Side-chain changes in a minibinder against a Prevotella DUF2958 domain-containing protein

Target sequence: MSKELAESLEKYPLYSQDGKKADAVVVAKYFFPLTALTWYVTEGRREDDDYLFFGLVVGTDTSAEMGYFSLSQLSELNVCGLKVERDMYFKPKKLGEICNKSVREYVNHYFKED

Starting binder, 77 residues: GEPELGRRALELILRLLAVGGPEERRLASRLMQDAHHYFMESAYPGDPEEAERQRRENFERLLASIDAAEAALRARQ

The site combined the target's strand residues K29 and F31 with loops spanning P33 to A36, C80 to Y89, and C99 to N100, beside the helical K101 and R104. The binder's second helix lay across the middle, its first helix met target L34 and L82, and the loop after its second helix reached toward target C99. None of these binders was made or tested, and all structures and binding effects were computed. Each candidate was built on the running best, initially the starting binder, and its changes were carried forward only if it improved on it.

The first candidate was Q33->M + H36->V, in the second helix. Binder Q33 had packed against target F31, D87 and Y89 and hydrogen-bonded to the backbone of R86 and M88, while binder H36 had hydrogen-bonded to target K29 and rested on F31. Predicted binding after these changes was far worse than that of the running best. No reliable pose emerged. Neither new side chain could supply the original hydrogen bonds, a plausible cause, though the blame could not be divided.

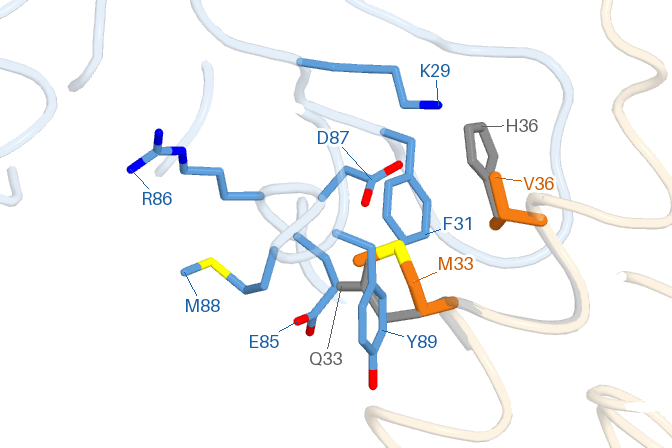
Q33->M + H36->V laid onto the earlier pose near target K29, F31 and E85 to Y89, with old side chains gray, new ones orange and target residues blue. Here and below, any dashes link polar atoms that lie close in one sampled model; some don't hold up in repeat predictions, and the text doesn't count them.

Next came H37->N + Y44->K. Binder H37, in the second helix, had hydrogen-bonded to target D87 and lain against Y89, and the loop residue Y44 had touched target C99. Put simply, the pair was predicted to make the binder stick far less tightly. Its placement became uncertain. Asparagine may have been too small to replace the ring, or lysine unwelcome near the target's positive K101 and R104.

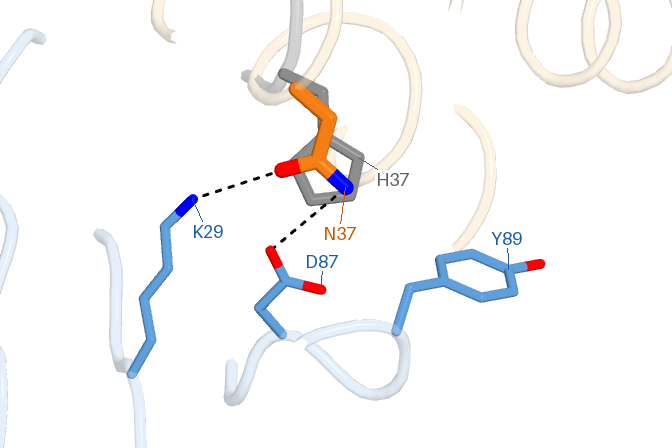
H37->N beside target K29, D87 and Y89.

S29->G removed a second-helix side chain that had only grazed target E85. Toward the target, this variant was the stronger binder in the prediction, and it became the running best. Glycine made no lasting contact, while binder Q33 gained packing against target M88. The helix may have settled a little differently, but the contacts offered no firm explanation.

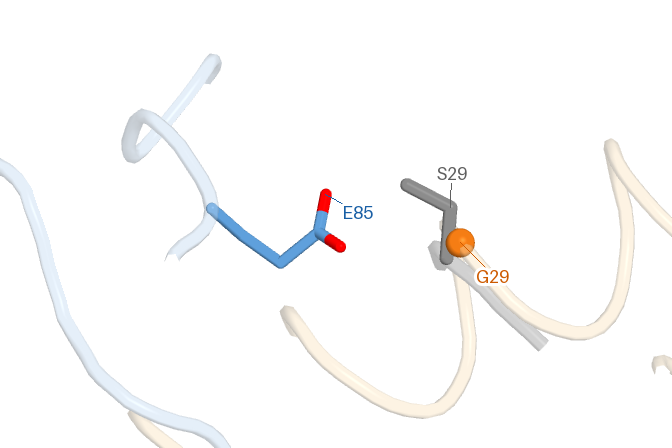
S29->G beside target E85.

L14->F enlarged a first-helix residue that had packed against target L82. Placed in the running best, it shifted predicted binding very unfavorably. Phenylalanine still lay against L82, so the contacts did not explain the drop. The spot may have favored leucine's particular shape over hydrophobicity alone.

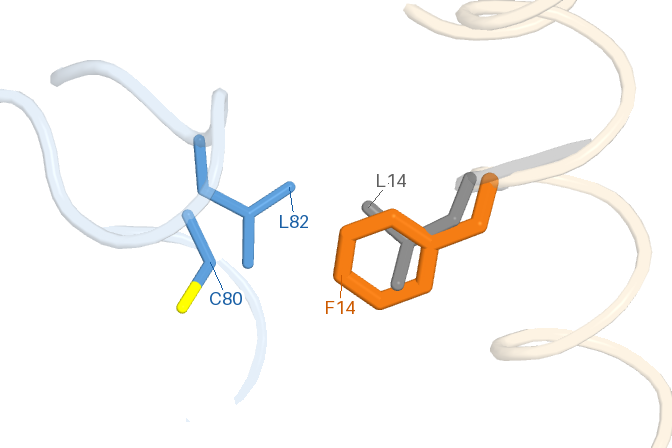
L14->F beside target C80 and L82.

G29->S + Q33->N restored the serine and shortened the amide at binder position 33. Glycine had held no steady contact, whereas glutamine had touched target F31 and D87 to Y89 and bonded to the backbone of R86 and M88. Modelled binding was better than that of the running best, and both changes were kept. Binder S29 now hydrogen-bonded to target E85, and N33 kept the M88 backbone bond and its packing on F31, M88 and Y89. Binder D34 reached target Y89, and binder E41 no longer sat near the like-charged target D87. Since this design differed from the start only by Q33->N, the gain over the start belonged to asparagine, whose shorter reach probably seated the helix better.

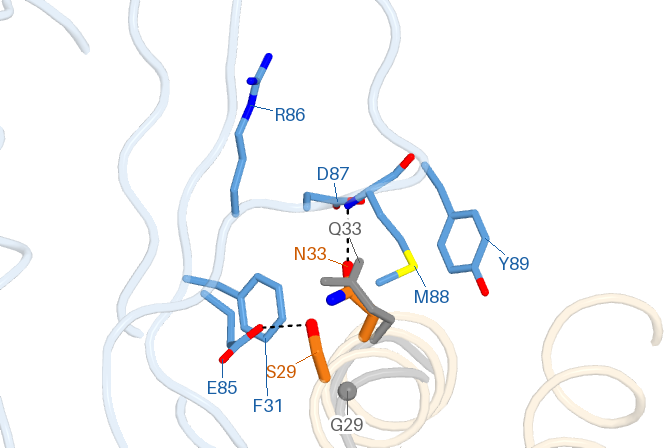
G29->S + Q33->N among target F31 and E85 to Y89.

I13->V + L14->A trimmed the first helix, where I13 had brushed target L34 and L82, and L14 had packed against L82. The binder was expected to stick much less tightly as a result. Valine only skimmed L82 and alanine lost steady contact. Binder N33 gained a bond to the backbone of target R86, but that apparently could not offset the thinner hydrophobic cover.

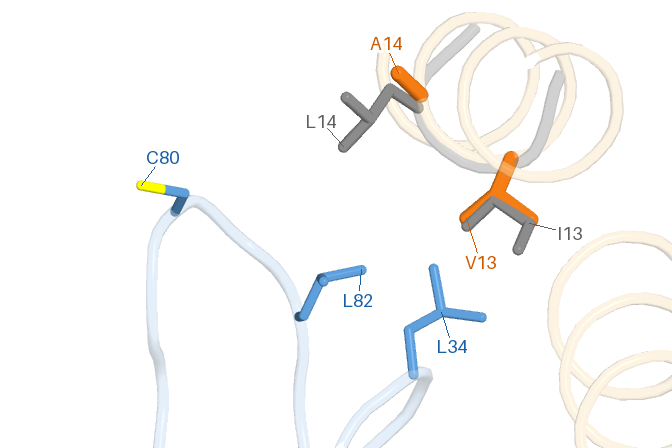
I13->V + L14->A near target L34, C80 and L82.

M32->Y replaced a second-helix methionine that had nestled against target P33 and E85. The variant was computed to be by far the weaker binder. It had no dependable pose, suggesting that a rigid ring could not fit where the slender, flexible methionine had.

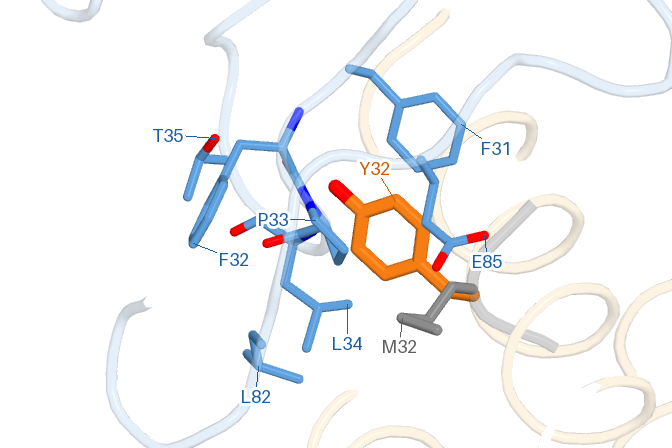
M32->Y laid onto the earlier pose near target F31 to T35, L82 and E85.

L14->M + H37->F altered the binder's leucine against target L82 and its histidine against target D87 and Y89. Together they moved predicted binding sharply in the unfavorable direction. The binder could not be placed with confidence. Phenylalanine kept a ring but could not hydrogen-bond to D87, although losing leucine's shape may have mattered as much.

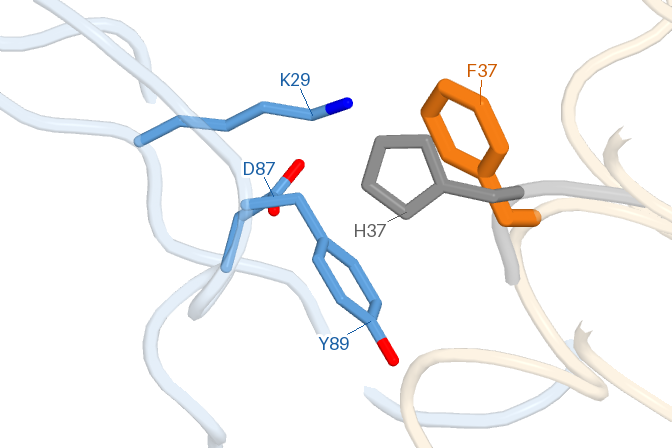
H37->F beside target K29, D87 and Y89.

L17->V shortened a first-helix residue in faint contact with target G81 and L82. Predicted binding was worse than that of the running best. Valine packed against G81, so simple loss of contact was not the explanation. Its branching close to the backbone may have suited the helix less well.

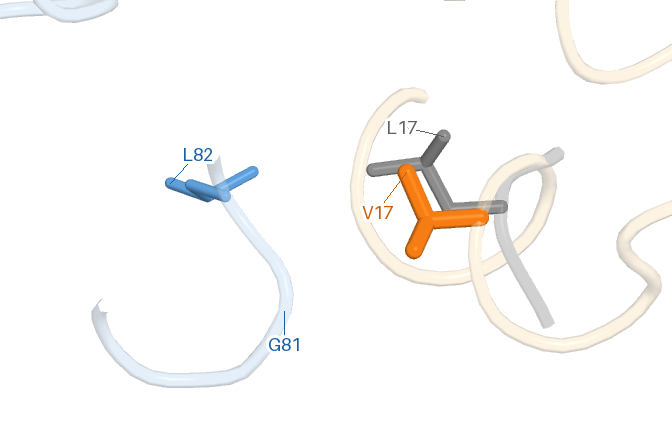
L17->V beside target G81 and L82.

L10->M + Y44->F changed both ends of the interface. Binder L10 had packed against target L34, and binder Y44 by then rested on target R104 with a backbone hydrogen bond. In the model, the pair made the binder stick far less tightly. Methionine still met L34, but phenylalanine moved to target C99. Binder A43 gained a backbone bond to C99, while binder D34 and H36 lost packing on target Y89 and K29, respectively. Either change could have driven this apparently costly rearrangement.

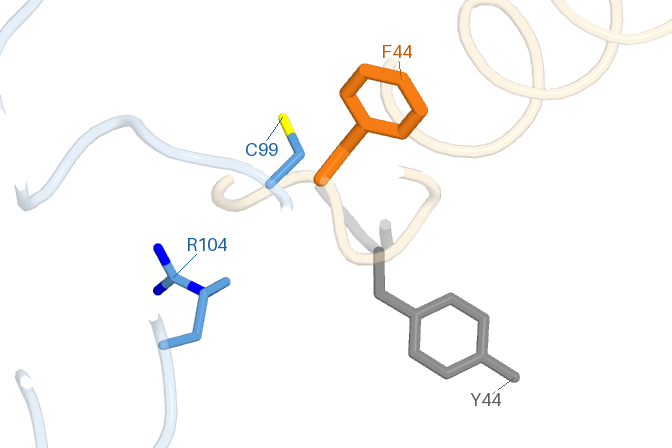
Y44->F near target C99 and R104.

L14->G + E41->N removed the binder's leucine against target L82 and the loop glutamate that had formed a salt bridge with target K29. This variant was predicted to be much the weaker binder. Neither new residue held a steady contact. Binder L10 left target L34, and binder H36 exchanged its bond to target K29 for one to the L34 backbone. Losing a hydrophobic contact and a charge pair together probably unseated the binder.

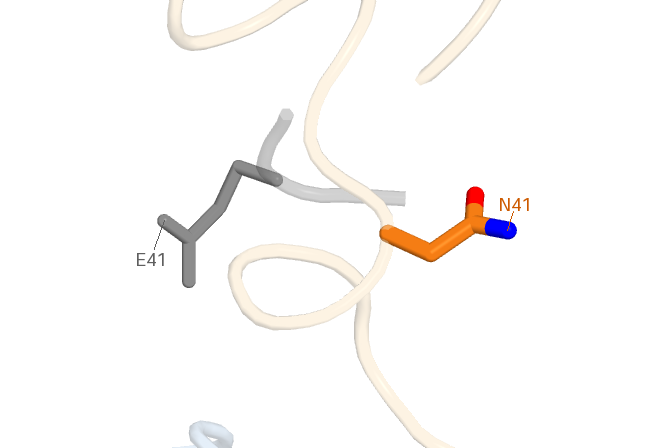
E41->N with the old binder laid onto the new pose and no target residue close enough to be drawn.

D34->I replaced a second-helix aspartate that had touched and hydrogen-bonded to target Y89. It shifted computed binding strongly for the worse. Isoleucine kept the packing without the bond, and although binder M32 and N33 found some new partners, binder H36 lost its bond to target K29. The tyrosine seemed to need a polar partner here.

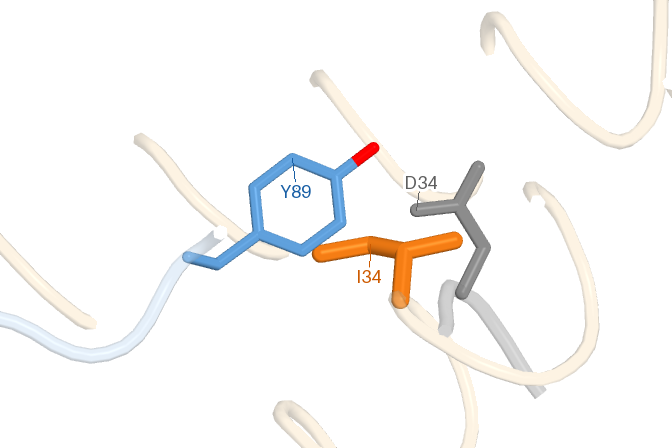
D34->I beside target Y89.

R30->K + A35->V involved two peripheral second-helix residues, R30 having skimmed target M88 and Y89, and A35 target L34. Predicted binding was about on par with that of the running best, which stayed in place. Lysine packed against M88 and valine remained marginal, while binder N33 and M40 lost contact with target Y89 and T35, respectively. Small gains and losses may have cancelled.

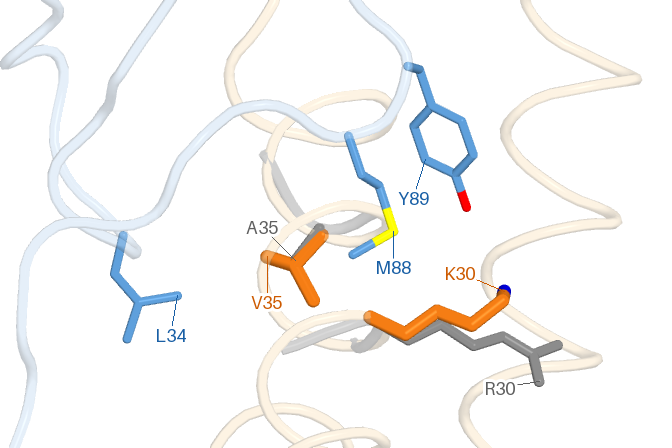
R30->K + A35->V near target L34, M88 and Y89.

S29->G + E41->G took away the binder's hydrogen bond to target E85 and its salt bridge to target K29. Put simply, the modelled binder stuck far less tightly. No trustworthy pose remained. Glycine at position 29 had been favorable earlier, which cast suspicion on the loss of E41, but that earlier design had carried Q33, so the comparison was imperfect.

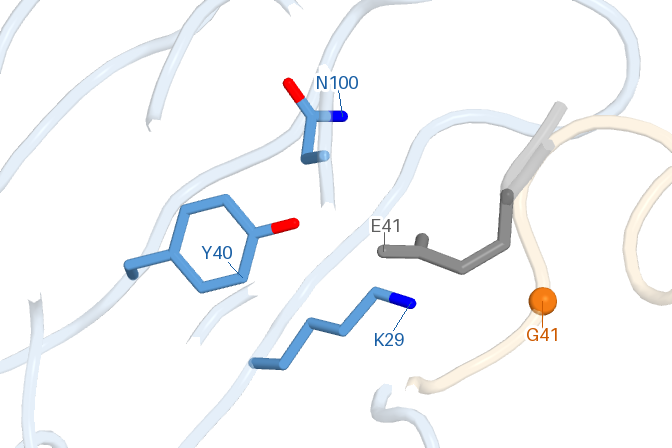
E41->G near target K29, Y40 and N100.

N33->V replaced the binder's asparagine, which had packed against target F31, M88 and Y89 and bonded to the M88 backbone. The variant was the far weaker binder by prediction. Its position on the target was unresolved. Valine was similar in size but had no amide, which pointed to the backbone hydrogen bond as the important feature.

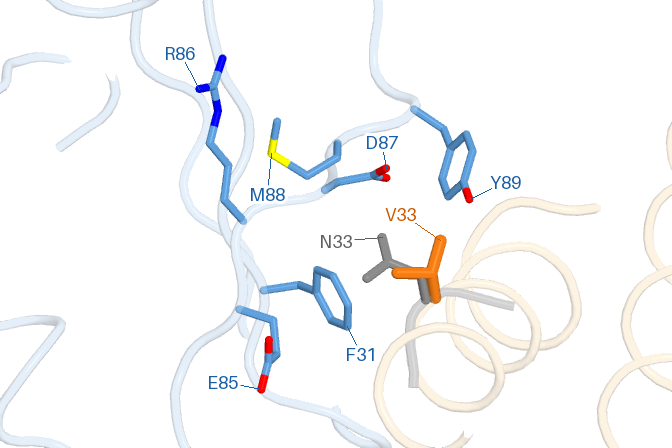
N33->V among target F31 and E85 to Y89.

N33->L + Y44->E changed that same asparagine along with the binder's tyrosine on target R104. Placed in the running best, they shifted expected binding very unfavorably. Leucine packed against target F31, D87 and Y89 without a backbone bond, and glutamate merely brushed target C99. Binder E41 again approached the like-charged D87, and binder D34 lost its packing on Y89. The result fitted a need for an amide at position 33, though Y44->E may have contributed.

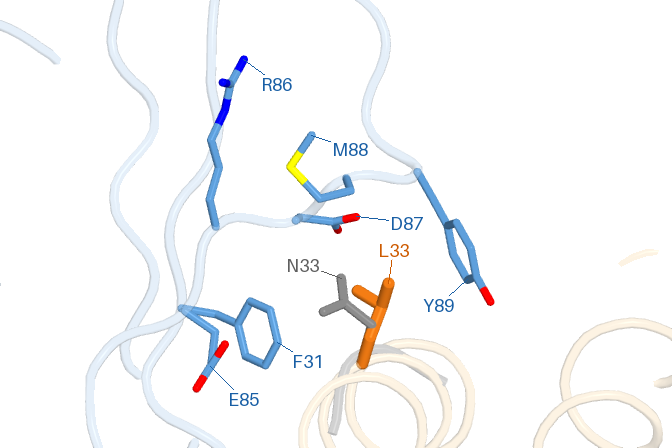
N33->L among target F31 and E85 to Y89.

I13->L rearranged a first-helix side chain that had lightly touched target L34 and L82. Computed binding was worse than that of the running best. Leucine kept both light contacts, but binder L10 came away from L34, so isoleucine may have helped position its neighbor.

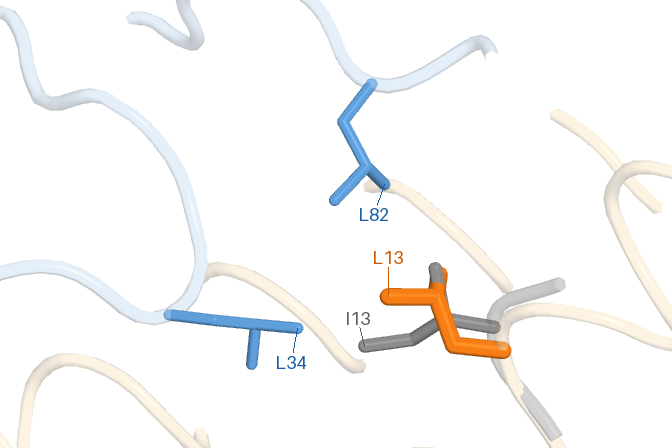
I13->L between target L34 and L82.

G6->E + A43->E added acids to the first helix and the loop. Binder G6 had made no steady contact, and binder A43 had rested on target C99. The pair was predicted to make the binder stick far more tightly, and it became the running best. Binder E43 formed a salt bridge with target K29, taking over from E41, and both hydrogen-bonded to and packed against target N100. Binder S42 gained a backbone-to-backbone bond with target K101, and binder N33 traded packing on Y89 for a bond to the R86 backbone. E6 only grazed target L34. The better-anchored loop was the likelier cause, but E6 could also have steadied the first helix, and neither change was tried alone.

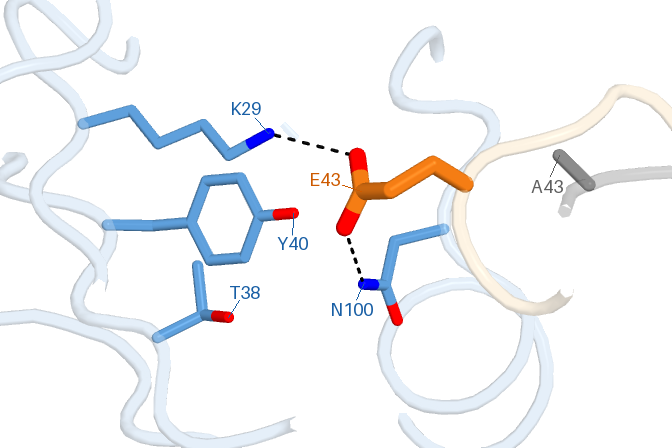
A43->E near target K29, T38, Y40 and N100, with the old binder laid onto the new pose.

That design was the best overall. It carried G6->E + Q33->N + A43->E, had a confidently modelled interface, and was predicted to bind far better than the start.

Final binder: GEPELERRALELILRLLAVGGPEERRLASRLMNDAHHYFMESEYPGDPEEAERQRRENFERLLASIDAAEAALRARQ

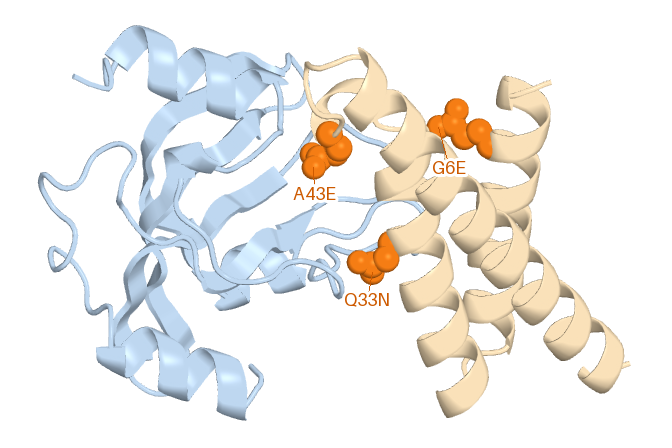
The whole final complex, with the target pale blue, the binder pale orange and side chains that differ from the start as orange spheres.

The predictions favored a polar center on the second helix, above all asparagine at binder position 33, lying against target F31 and bonding to the backbone of R86 and M88. Around it, binder S29, D34, H36 and H37 supplied hydrogen bonds to target E85, Y89, K29 and D87, respectively, though both histidines were only changed alongside other residues. The best design also paired target K29 with a loop glutamate at position 43 that reached N100. On the hydrophobic flank, the predictions favored leucines at binder positions 10 and 14 against target L34 and L82, supported by I13 and L17, and a flexible methionine at 32 against target P33. Binder positions 30 and 35 tolerated a modest paired change. The predictions argued against hydrophobic replacements at 33 or 34, aromatic rings at 14 or 32, trimming the first helix's hydrophobic side chains, and leaving target K29 without an acidic partner.